Student: A histidine sits on a helix of our target, a VRR-NUC domain-containing protein, among valine, leucine and lysine side chains. What does a minibinder need to fit that surface?

The target sequence is MRAAKVDANQKEIVEALRKIGCTVQILSSVGKGCPDILIGFRGSNYLAELKDGKKPKSEQKLTPDQVKWHSLWNGQVNVINSVEDAIKLVNK

The starting binder is MTEEEKKKLAYGVYEVVLMQSKVNNLTAEEFYEMAKDYLDEFIADILKDPELKEAFLKFLKENPPESPELYEGYKKVIEEVEKKQ

Tutor: The structures and binding effects here are computed, not measured, and may be mistaken. That histidine is the target's H70. The binder's first helix lies across it, reaching from target L72 at one end to target K57 and Q60 at the other. Its second helix covers target K61, P64, V67 and K68.

Student: Does K8->D, in the binder's first helix, hurt binding?

Tutor: No, predicted binding is essentially unchanged. K8 rests against target L72 and hydrogen-bonds to that residue's backbone and to target N74. The shorter aspartate only grazes target S71, so those lysine contacts appear dispensable. The starting binder remains the best design so far.

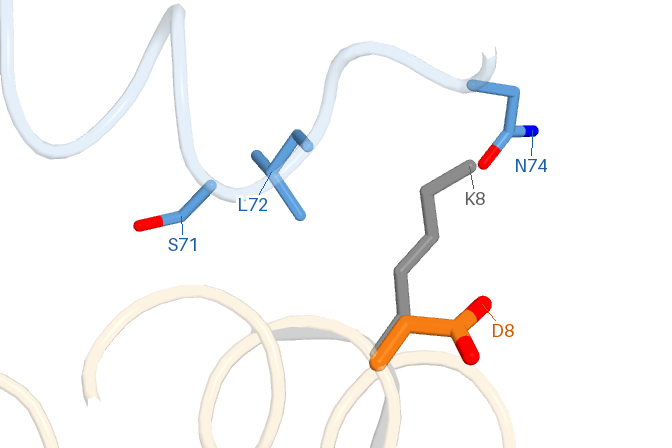
K8->D is shown near target S71, L72 and N74, with the old side chain gray, the new one orange and target residues blue. Each close-up shows one of several predicted models, with close polar atoms joined by dashes; the discussion ignores those that don't recur across predictions.

Student: Would V13->Q, N24->Y and M34->D together strengthen the binder's grip?

Tutor: No, the predicted grip is far weaker. In the first helix, V13's backbone hydrogen-bonds to target S71, while N24 touches target K57 and hydrogen-bonds to Q60. M34, in the second helix, hardly reaches target K61. The mutant has no reliable placement on the target, and no single mutation can be blamed.

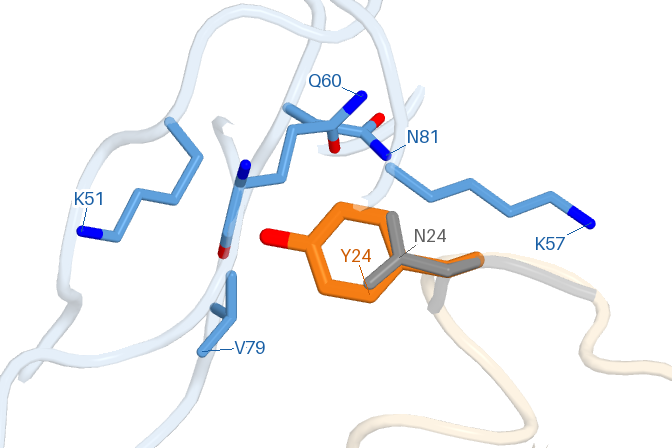
N24->Y is overlaid on the earlier design's pose, near target K57, Q60 and N81.

Student: Is it true that G12->A would leave binding unaffected?

Tutor: No, binding is expected to drop sharply. The backbone of G12, in the first helix, hydrogen-bonds to target S71. Glycine lets helices approach closely, so even a methyl group may crowd this spot, though the mutant's position is too uncertain to confirm that.

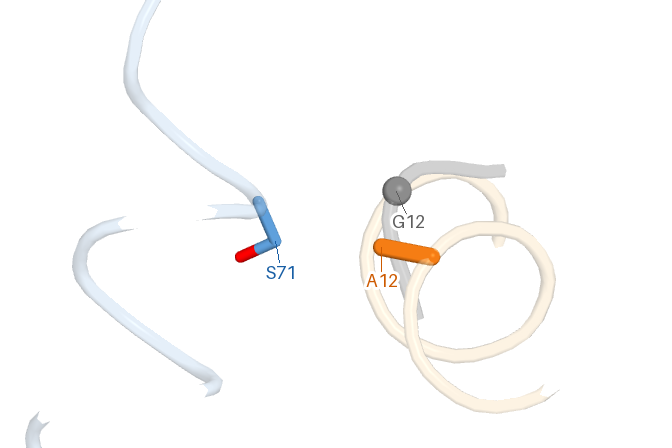
G12->A is shown beside target S71.

Student: Does combining K8->R, V16->A and E30->D hurt binding?

Tutor: Yes, it hurts predicted binding badly. Besides K8's contacts, V16 lies against target H70, and E30, in the second helix, forms a salt bridge with target K57. Shortening those two could cost both packing and reach, but no dependable complex emerges, and the three effects can't be separated.

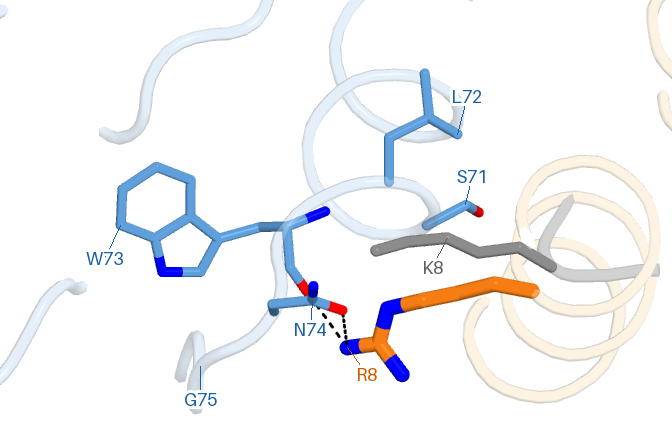
K8->R is shown with target L72, W73 and N74.

Student: Would V13->D alone tighten the grip?

Tutor: No, the modelled grip weakens greatly, with no settled binding position. V13 bonds to target S71 through its backbone, which aspartate also has, so that bond doesn't explain the loss. Perhaps a charge is costly so near the target's nonpolar V67.

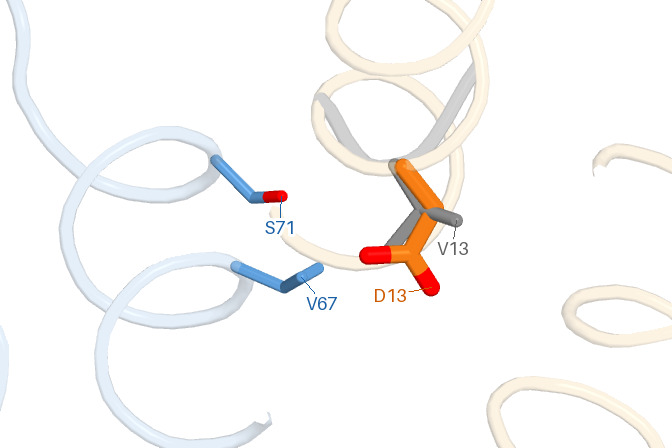
V13->D is overlaid on the earlier design's pose, beside target V67 and S71.

Student: Would binding be unaffected by L9->S?

Tutor: No, predicted binding drops. L9, in the first helix, nestles against target L72. A small, polar serine probably can't replace that hydrophobic contact, although the mutant's own contacts are uncertain.

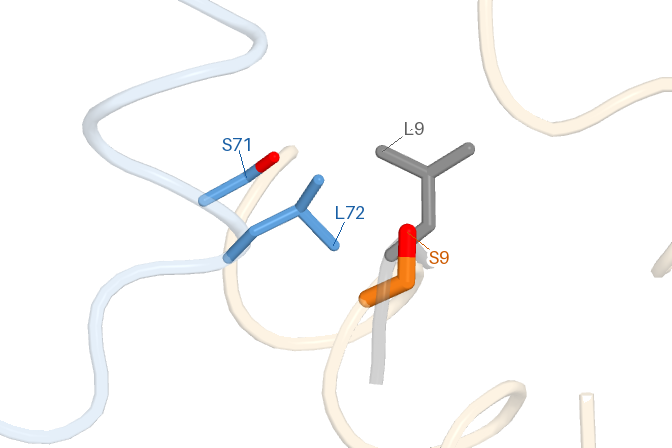
L9->S is shown near target S71 and L72.

Student: Do K8->R, V13->I and N24->D together hurt binding?

Tutor: Yes, computed binding suffers. The original residues meet target L72, N74, S71, K57 and Q60, while their replacements can't be placed reliably. Aspartate lacks the amide hydrogens N24 may use with target Q60, but any of the three could be responsible.

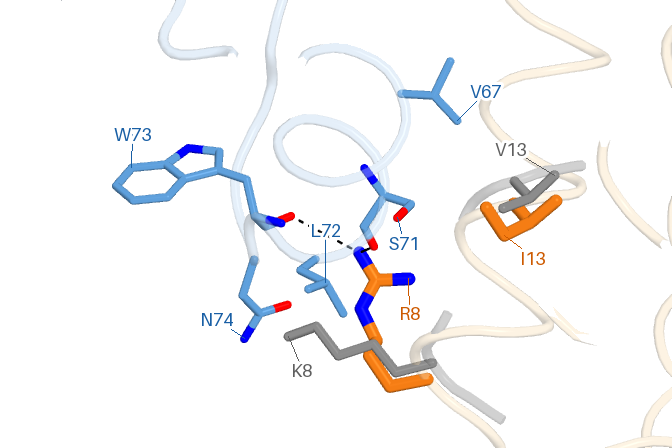
K8->R and V13->I are shown with target V67, S71, L72 and N74.

Student: Would Y38->F, in the second helix, strengthen the grip?

Tutor: No, it weakens the predicted grip. Y38 lies against target K61 and V67. Phenylalanine keeps the ring and loses only the hydroxyl, which suggests that this polar tip matters, though the mutant offers no trustworthy structure to show how.

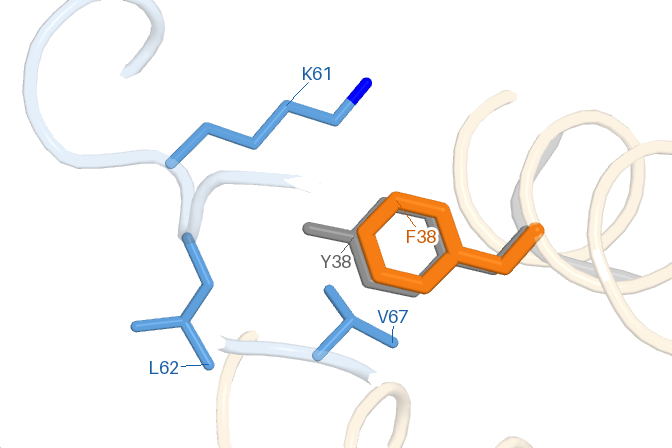
Y38->F is shown beside target K61, L62 and V67.

Student: Is it true that Y38->K would make no difference?

Tutor: No, predicted binding falls steeply, and the binder's placement becomes unclear. Lysine gives up both ring and hydroxyl and brings a positive charge near target K61, which may be why it fares worse than phenylalanine. The starting binder is still the best design so far.

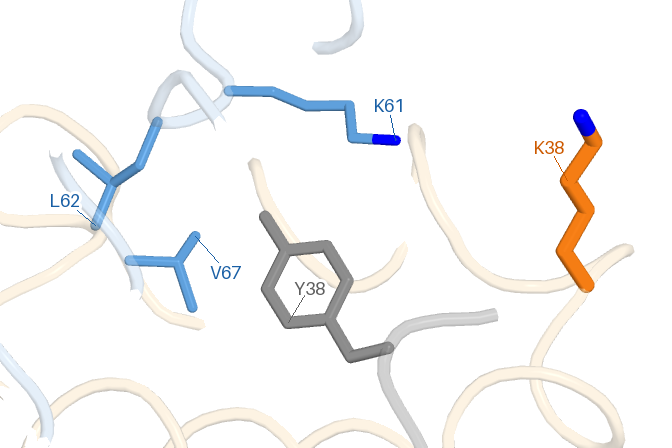
Y38->K is overlaid on the earlier design's pose, near target K61, L62 and V67.

Student: Does N24->M hurt binding?

Tutor: No, it helps predicted binding greatly. At the end of the first helix, M24 trades the hydrogen bond to target Q60 for packing against target K57, Q60 and K61. These side chains have polar tips but hydrocarbon stems, which plausibly suit a flexible, nonpolar methionine. Elsewhere, binder V16 gains contact with target S71, and binder Q20 touches target L62 and hydrogen-bonds to its backbone. This mutant becomes the best design so far.

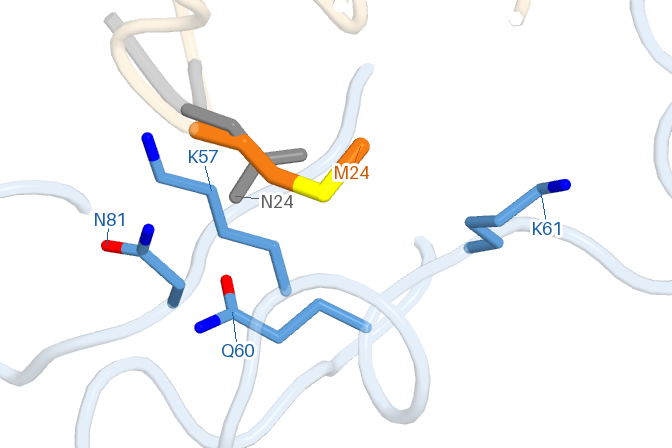
N24->M is shown among target K57, Q60, K61 and N81.

Student: With M24 in place, would F42->M strengthen the grip?

Tutor: No, the grip is predicted to be much weaker. F42, in the second helix, spreads its ring over target P64, V67 and K68. Methionine may fit that patch poorly, but its contacts can't be established.

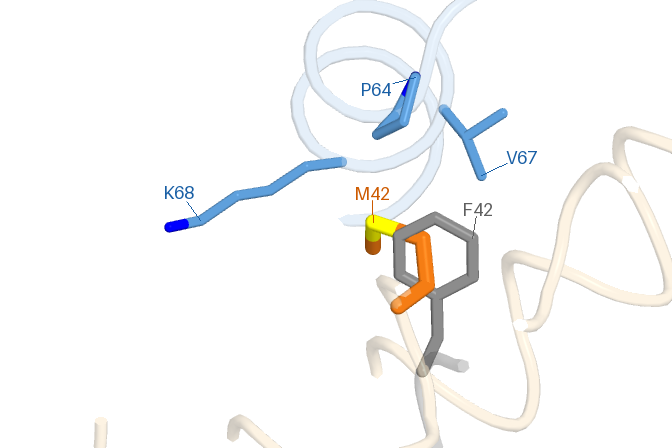
F42->M is shown with target P64, V67 and K68.

Student: Is it true that F42->L would leave binding as it is?

Tutor: No, computed binding drops a long way. No credible arrangement replaces the ring's contacts with target P64, V67 and K68. Being hydrophobic is apparently not enough at this position.

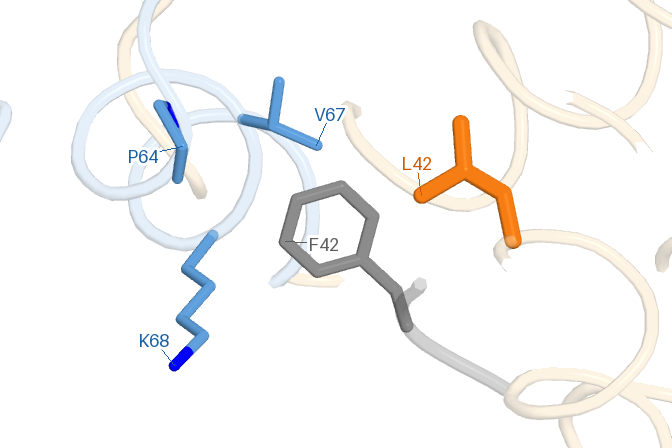
F42->L is overlaid on the earlier design's pose, beside target P64, V67 and K68.

Student: Does F42->N hurt binding?

Tutor: No, it helps in the prediction. N42 keeps contact with target V67 but lets go of P64 and K68. Binder D37 gains a salt bridge with target K61, binder V13 reaches target V67, and binder Q20 moves its hydrogen bond from the backbone of target L62 to that of Q60. Binder V23 loses its backbone bond to target N81, and binder M34 its contact with target K61. A compact polar residue may let the helices settle differently, since the local contacts alone don't explain the gain. N42 joins M24 in the best design so far.

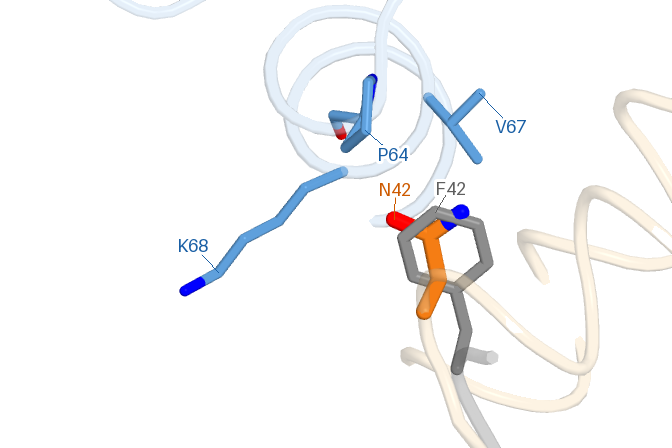
F42->N is shown near target P64, V67 and K68.

Student: Would adding E15->R, V16->I and L39->M strengthen the grip?

Tutor: Yes, it strengthens predicted binding. Where V16 meets target H70, the larger I16 also reaches target L62 and V67. Binder positions 15 and 39 make no lasting target contact before or after, so isoleucine is a tempting explanation, but no mutant isolates it.

Other contacts shift too. Binder L9 moves from target L72 to V67, binder E5 now meets target L72, and binder M19 gains target H70. Binder G12 loses its bond to target S71, and binder V13 its contact with target V67. All three mutations carry into the best design so far.

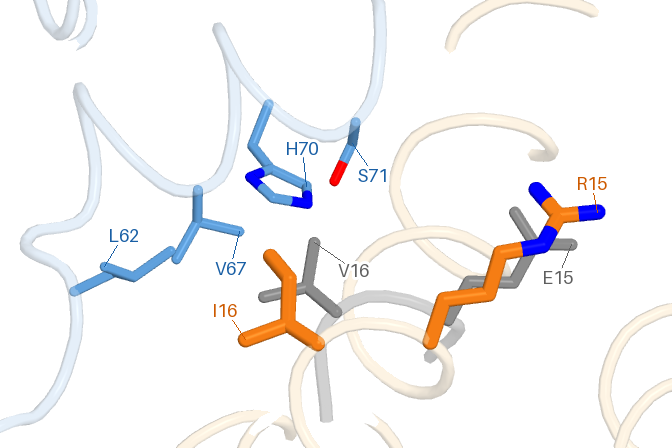
V16->I and E15->R are shown with target L62, V67, H70 and S71.

Student: Is it true that E5->L would leave binding unaffected?

Tutor: No, binding is expected to fall sharply. E5, early in the first helix, leans on target L72, and the mutant has no well-defined position. Leucine might seem a natural partner for another leucine, so that contact doesn't account for the result. E5 stays.

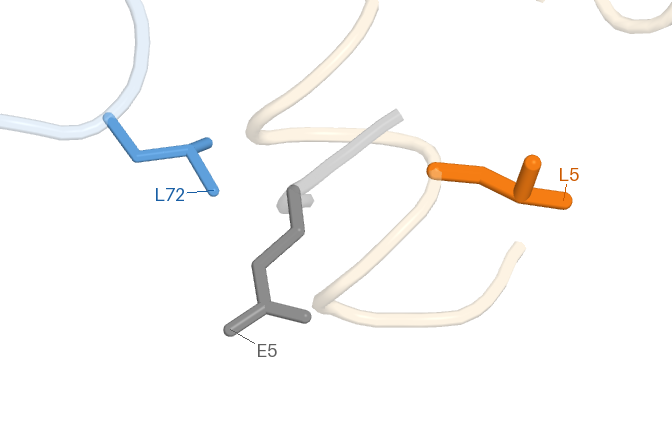
E5->L is overlaid on the earlier design's pose, next to target L72.

Student: Does M19->I hurt binding?

Tutor: Yes, it hurts modelled binding. From the first helix, M19 spans target H70, N78 and V79, whereas isoleucine retains only V79. The shorter, branched side chain seems unable to bridge the target's helix and strand, so M19 stays.

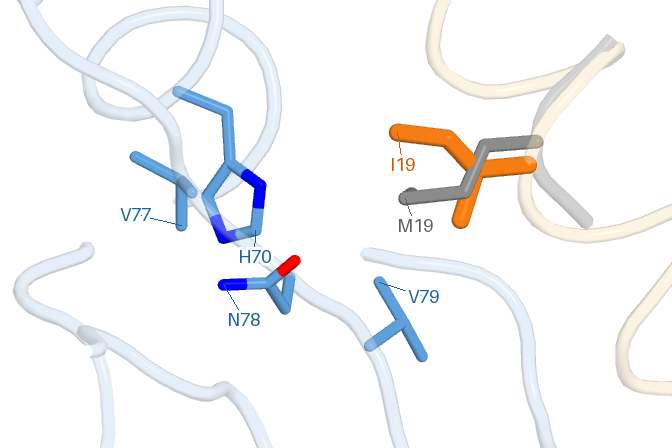
M19->I is shown near target H70, N78 and V79.

Student: Which design comes out best overall?

Tutor: The one carrying E15->R, V16->I, N24->M, L39->M and F42->N. It is predicted to bind far better than the starting binder, with a confidently modelled interface.

Its sequence is MTEEEKKKLAYGVYRIVLMQSKVMNLTAEEFYEMAKDYMDENIADILKDPELKEAFLKFLKENPPESPELYEGYKKVIEEVEKKQ

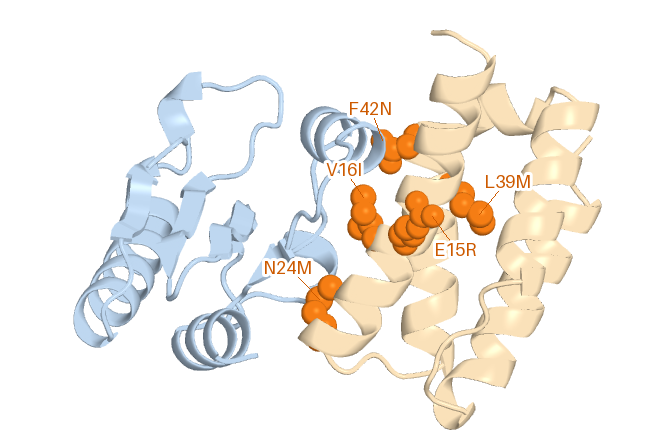
The whole final complex is shown with the target pale blue, the binder pale orange and side chains that differ from the start as orange spheres.

Student: What does this target want from a binder?

Tutor: The predictions favor nonpolar side chains with enough reach along the binder's first helix: I16 against target L62, V67 and H70, M19 across target H70, N78 and V79, and M24 against target K57 and Q60. Single mutations support both methionines, while I16 is supported only as part of a group. Between the methionines, binder Q20 hydrogen-bonds to the target's backbone.

On the second helix, they favor tyrosine at 38, which in the final design covers target K61, L62 and V67 and hydrogen-bonds to L62's backbone. At 42, asparagine does better than phenylalanine, and methionine and leucine do far worse. Binder E30 and E41 supply acidic partners for target K57 and K61.

Binder position 8 tolerates aspartate. In the designs where they are tried, the predictions argue against leucine at 5, serine at 9, even an alanine in place of G12, aspartate at 13, isoleucine at 19, and giving up Y38 for phenylalanine or lysine.